# A minibinder against bacteriophage Gp15 protein

The surface of bacteriophage Gp15 protein covered by this binder was formed from several helices and the loops between them. It combined aromatic and aliphatic side chains with polar stretches rich in aspartate and lysine. The binder was a 64-residue chain with three helices.

Target sequence: MFNVMLDELPDMWEGFPIDTDFRIGVQISQIMEDKDLSDNEKWGTSAELLFRGIRPDPPYYYDAIMWFLQEWNHDNNKKSKDRTRVLDYDIDQWRLYSAFKAQYGIDLNTVNMHYWQFMGMLTTLNECAFTRVVDVRLKKLRSNMTKEENQILKDQKTIYGLEQPQEQISEDEKVKKREALELFEKMRKAQS

Starting binder sequence: MTLDDIKSDDQEFTPAEAREIIADAVDDPEGLLRLADEVAGGESTGLQIRRLILRHHLASEFAR

All structures and effects on binding described here were computed, and should be taken as plausible estimates rather than measurements.

At the start, the binder's third helix laid L54 against target V134 and L58 against target W72, V86, L87, M119 and L122. Just beyond that helix, binder F62 rested on target S29, M32, E33, M66 and L69. Each variant was compared with the parent sequence, meaning the best design up to that point.

## D37Y

D37Y, in the binder's second helix, was strongly disfavored by the calculation. The aspartate had made no steady contact with the target, yet the tyrosine variant could not be placed reliably. The contacts did not explain this, although exchanging a small charged group for a large ring may have disturbed the binder itself.

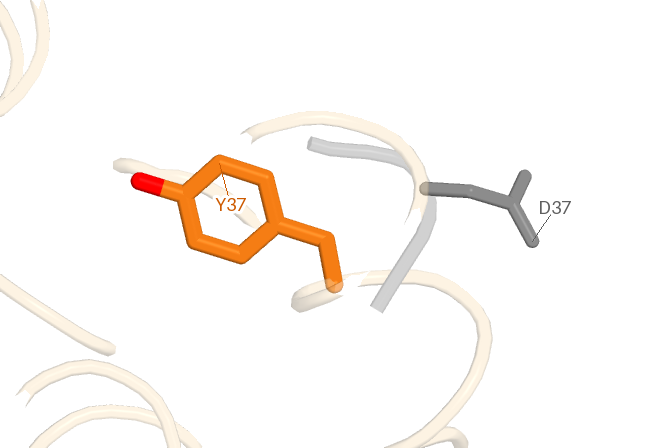
D37Y is overlaid on the parent's pose, with the old side chain gray and the new one orange; target residues, blue in these close-ups, are too distant to appear. These views use one predicted model apiece and draw its polar contacts as dashes; the text counts only contacts that most of the models share.

## R55Q

The calculation was indifferent to R55Q, in the third helix, and the parent sequence was retained. The arginine had lain against target W72, N73 and T123 and formed a salt bridge with D75. Glutamine still touched W72 and T123, and its backbone hydrogen-bonded to N73, while binder H57 lost contact with target D82. The salt bridge therefore appeared dispensable when much of the packing survived.

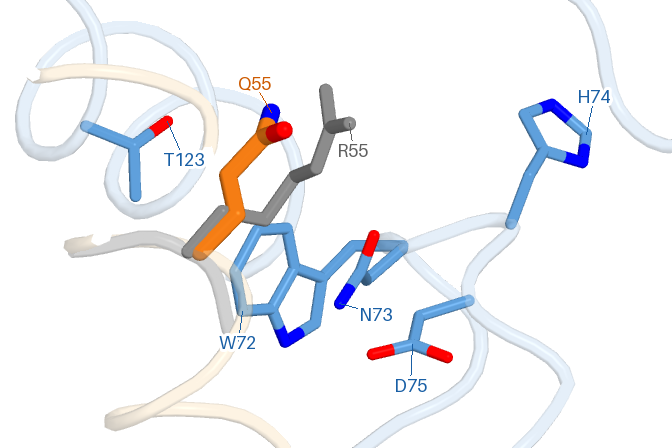
R55Q is shown with target W72, N73, H74, D75 and T123.

## E38K and R55W

Together, E38K and R55W were heavily disfavored. Binder E38, in the second helix, had sat near the like-charged target D75, the salt-bridge partner of binder R55. Lysine might have complemented that charge, but no dependable pose emerged. The bulky tryptophan may have fitted poorly where flexible glutamine was tolerated, though either edit could have been responsible.

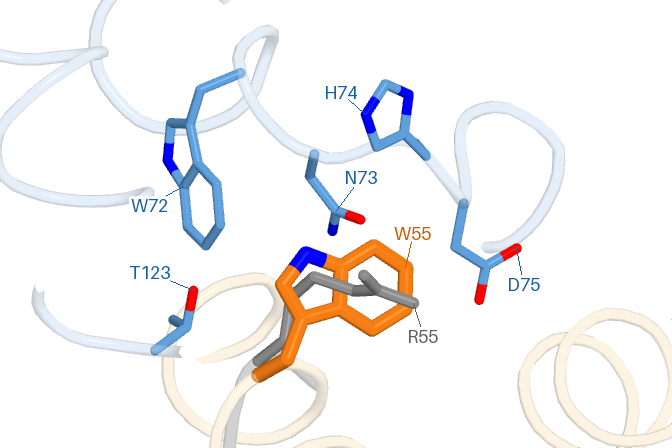
R55W is shown among target W72, N73, H74, D75 and T123.

## L3A

L3A, in the binder's N-terminal loop, was disfavored by a wide margin. Leucine had packed against target L138, and with alanine the position of the binder became uncertain. A methyl group offers much less nonpolar surface, so the leucine contact may have helped to anchor this end of the chain.

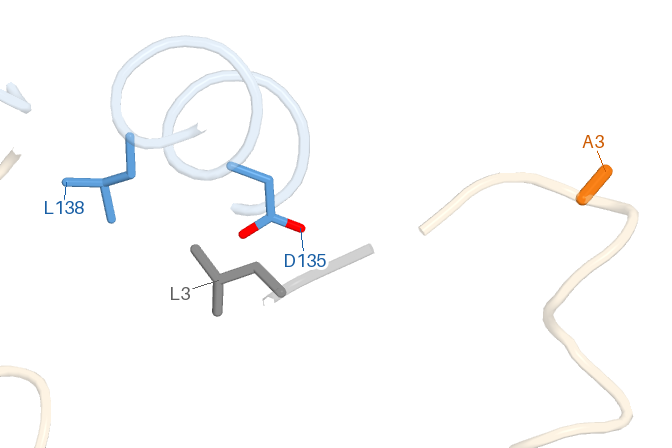
L3A is overlaid on the parent's pose beside target D135 and L138.

## S8Q and D27F

The calculation strongly disfavored the loop edits S8Q and D27F. Binder S8 had no steady partner. Binder D27 had formed a salt bridge with target K140 and a backbone hydrogen bond to D82, despite sharing the latter's charge. The variant had no reliable pose. An aromatic ring may have suited these charged surroundings poorly, but its effect could not be separated from that of S8Q.

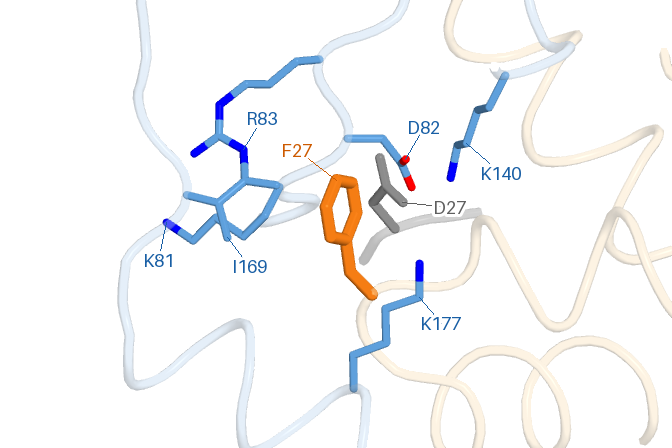
D27F is superimposed on the parent's pose near target K81, D82, R83, K140, I169 and K177.

## R34F and R51Y

R34F with R51Y was neither favored nor disfavored, so neither edit was carried forward. Binder R34, in the second helix, had only grazed target D75 and N77, whereas phenylalanine rested on N76. In the third helix, tyrosine kept the contact of R51 with target T124, reached T123 and hydrogen-bonded to D75.

Nearby, binder H56 took over from D28 in hydrogen-bonding to target S80, and D28 bonded to the target's K81 backbone instead. Binder R55 shifted its packing from target T123 toward D75. The rings were accommodated, but the gains and losses apparently balanced.

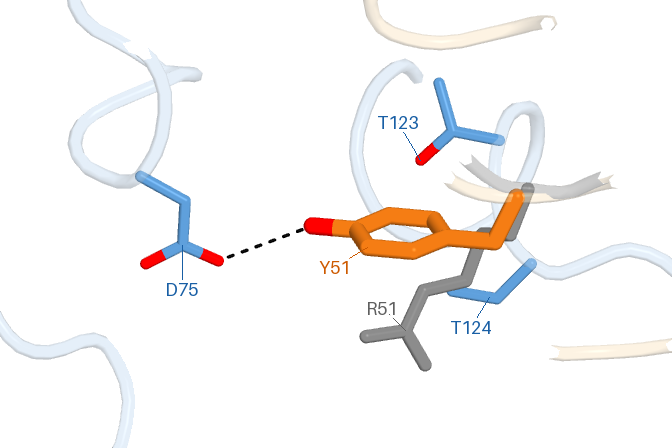
R51Y is shown with target D75, T123 and T124.

## S8R

S8R, in the N-terminal loop, was sharply disfavored by the calculation. Serine had lacked a steady target contact, and the arginine variant gave no trustworthy pose, leaving the result unexplained by contacts. Both glutamine and arginine are longer than serine, so this loop may have needed a small residue, although only arginine was tested alone.

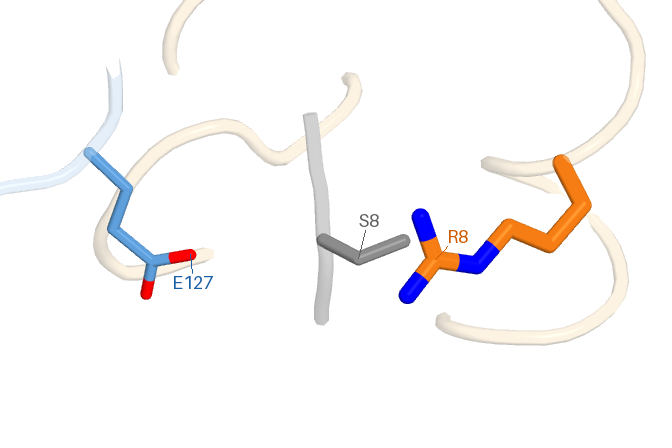
S8R is overlaid on the parent's pose next to target E127.

## D9L

The calculation heavily disfavored D9L, in the same loop. The aspartate had hydrogen-bonded to the backbone of target E127 while lying near its negative side chain. Leucine removed the like charge but could not form that bond, and the binder was no longer placed with confidence. The hydrogen bond plausibly mattered more than the repulsion.

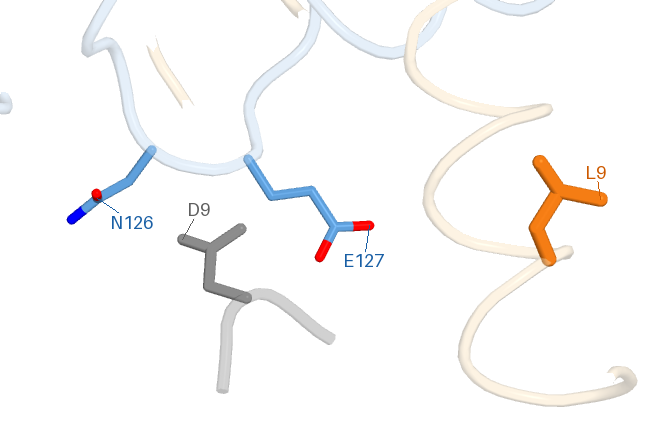
D9L is superimposed on the parent's pose beside target N126 and E127.

## D9I and D28E

Combining D9I with D28E gave a strongly disfavored variant. Isoleucine, like leucine, had no polar group to offer the target's E127 backbone. Binder D28, in the loop before the second helix, had hydrogen-bonded to target S80, packed on S80 and K81, and bonded through its backbone to D82. No reliable pose remained. Glutamate's extra length may have mattered, but the change at position 9 could have sufficed.

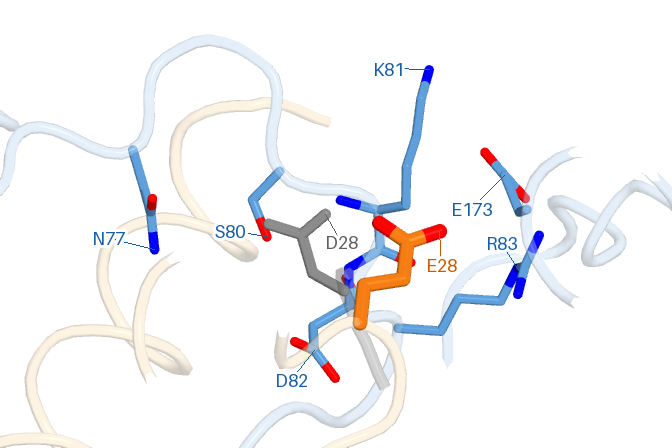
D28E is overlaid on the parent's pose with target N77, S80, K81, D82, R83 and E173.

## L3R and L58V

L3R paired with L58V was disfavored to a large degree. Binder L3 had touched target L138, and binder L58 had occupied the largely hydrophobic site around target W72 and M119. The new complex was poorly defined. Arginine brought charge to a nonpolar contact, while valine is shorter than leucine and less suited to helices, so either edit could have weakened predicted binding.

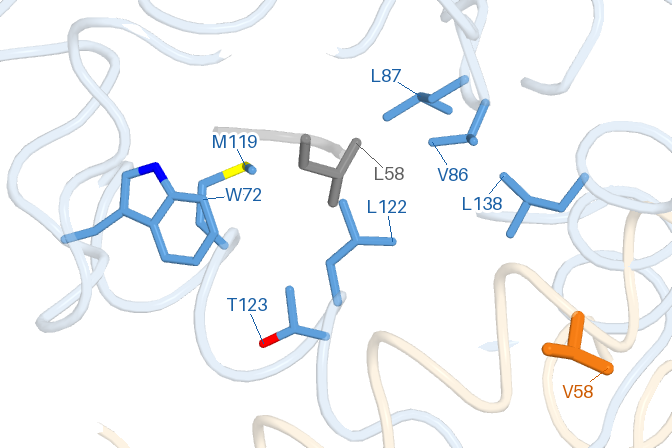
L58V is superimposed on the parent's pose among target W72, V86, L87, M119, L122, T123 and L138.

## A16I and L32A

The calculation strongly disfavored A16I with L32A. Binder A16, in the first helix, had no steady partner, and binder L32, in the second, had only brushed target F184. Such sparse contacts did not account for the lack of a dependable pose. Altered packing between the binder's own helices was one possibility.

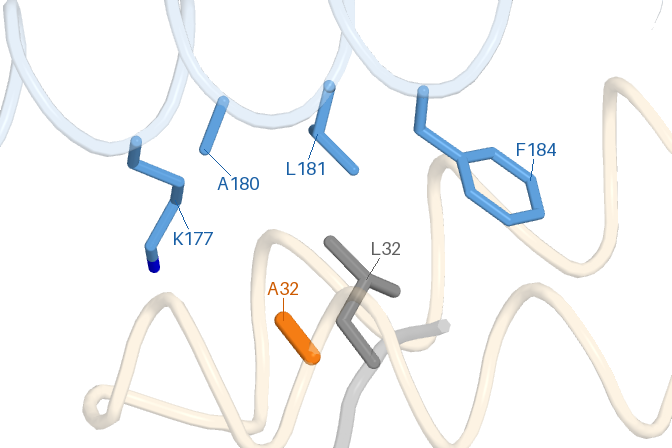
L32A is shown with target K177, A180, L181 and F184.

## D28L and D37S

D28L and D37S were jointly disfavored, by a wide margin. Leucine could not reproduce the side-chain hydrogen bond from binder D28 to target S80, while binder D37 had no steady contact to lose. The variant's placement was uncertain. Since position 37 had already proved sensitive to tyrosine, the loss could not be assigned to D28L alone.

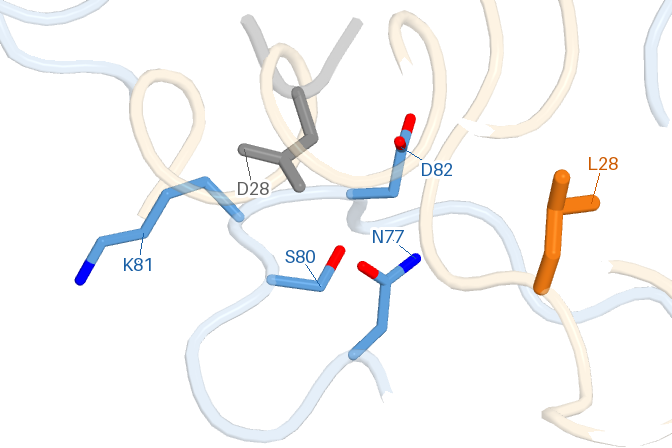
D28L is overlaid on the parent's pose near target N77, S80, K81 and D82.

## E38V

E38V was plainly disfavored, though less severely than the preceding pair. Valine removed the negative charge near target D75, yet no reliable pose resulted. The contacts offered no explanation. Valine's branching may have destabilized the second helix, or the glutamate may have served a role within the binder.

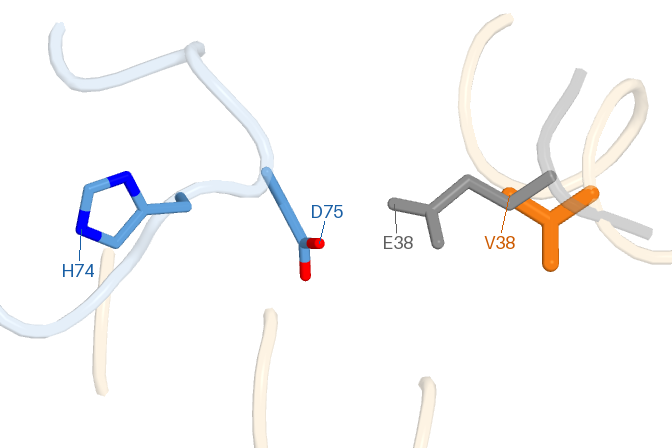
E38V is shown beside target H74 and D75.

## D28E and H56T

The calculation heavily disfavored D28E combined with H56T. Both original residues had engaged one target loop: binder D28 at S80 through D82, and binder H56, from the third helix, by packing on and hydrogen-bonding to D82. The variant could not be positioned reliably. Lengthening one side chain and shortening the other may have misaligned these bonds, but neither edit was tested alone.

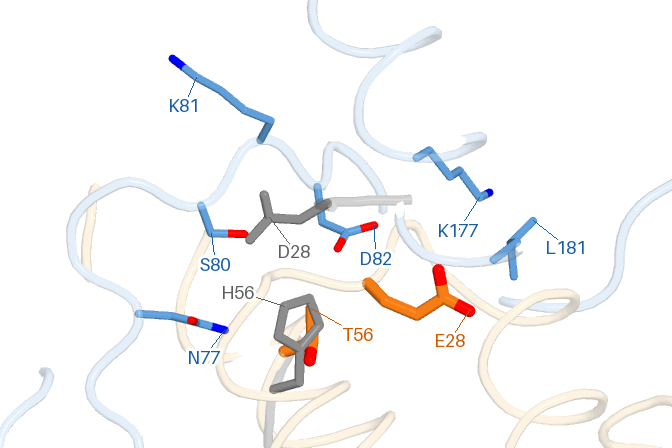
The variant with D28E and H56T is overlaid on the parent's pose, with target N77, S80, K81, D82, K177 and L181.

## D27N and S60N

D27N with S60N was clearly favored by the calculation, and both edits entered the parent sequence. Binder N27 kept the backbone hydrogen bond to target D82 and packed on D82 and I169, giving up both the salt bridge to K140 and the like-charge approach to D82. In the third helix, N60 replaced serine's hydrogen bond to target S80 with packing, and its backbone bonded to R83.

Elsewhere, the backbone of binder A23 bonded to target K177, binder E30 met target K79, and binder R34 packed on target D75, while binder H57 lost touch with target D82. A neutral amide may have sat more comfortably beside D82, but the credit belonged to the pair.

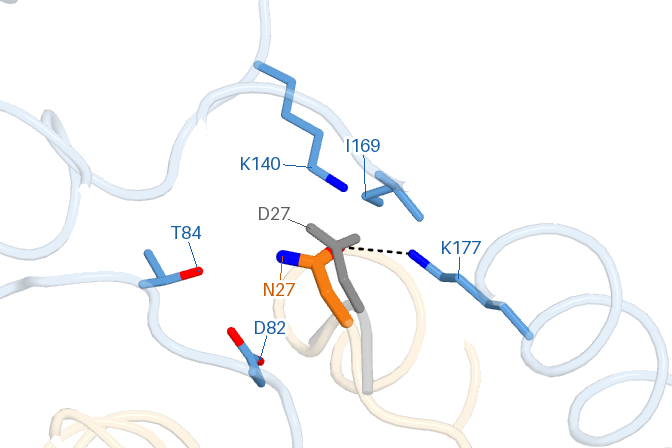
D27N is shown with target D82, T84, K140, I169 and K177.

## R51Q

The calculation plainly favored R51Q over the new parent sequence, and the edit was kept. In that parent, the arginine had packed on target T124 and hydrogen-bonded to its backbone and to N126. Glutamine preserved the T124 contacts and exchanged N126 for the backbone of L125. An amide can both donate and accept hydrogen bonds, which may have suited this stretch of main chain better than arginine or the earlier tyrosine.

Binder D9 also regained its bond to the target's E127 backbone, and binder P29 settled on target E173. Binder R19 no longer approached the like-charged target R188, and binder E30 lost contact with target K79.

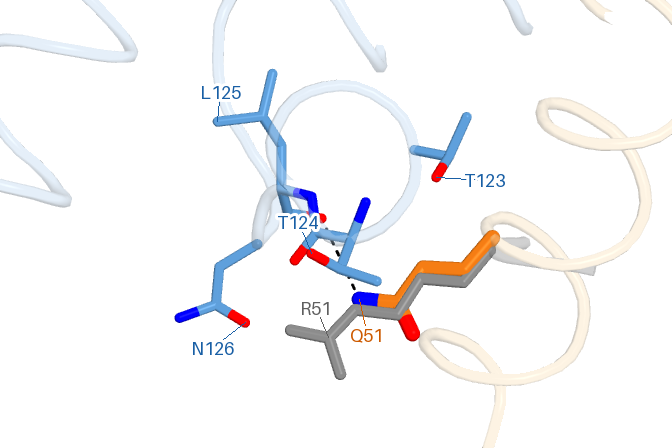
R51Q is shown with target T123, T124, L125 and N126.

## The resulting design

The best design carried D27N, R51Q and S60N. It was strongly favored over the starting sequence, and its interface was predicted with confidence.

Final binder sequence: MTLDDIKSDDQEFTPAEAREIIADAVNDPEGLLRLADEVAGGESTGLQIRQLILRHHLANEFAR

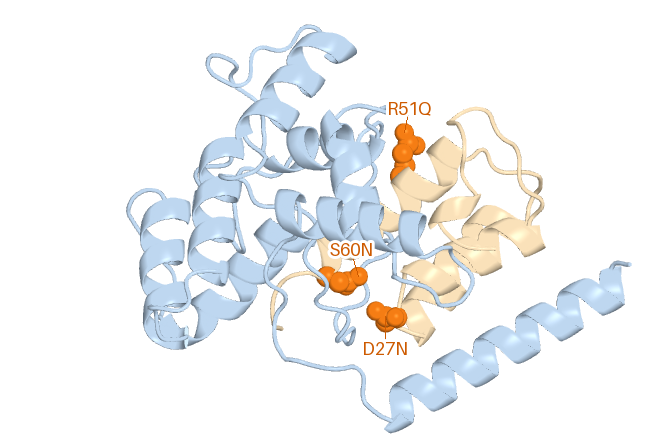
The whole final complex is shown with the target pale blue, the binder pale orange and the side chains changed from the start as orange spheres.

## What the predictions favored on this surface

The modelled interface rested on hydrophobic binder residues: L58 against target W72 and M119, F62 against M32, M66 and L69, L54 against F130 and V134, and L3 against L138. Binder L32, L33 and A36 covered target F184. Among these positions, only L3 was tested alone, and leucine was much preferred to alanine.

Around these contacts, the predictions favored polar groups: glutamine at binder position 51 for the target's T124 and L125 backbone, aspartate at 9 for its E127 backbone, and asparagines at 27 and 60, as a pair, along its S80 to R83 loop. Binder D28 and H56 also bonded to that loop and seemed worth retaining, though they were changed only alongside other edits. Position 55 accepted arginine or glutamine.

The predictions argued against nonpolar replacements for binder D9 or E38, even though both lay near like charges, and against large side chains at 8 or 37, even though neither had a steady target contact.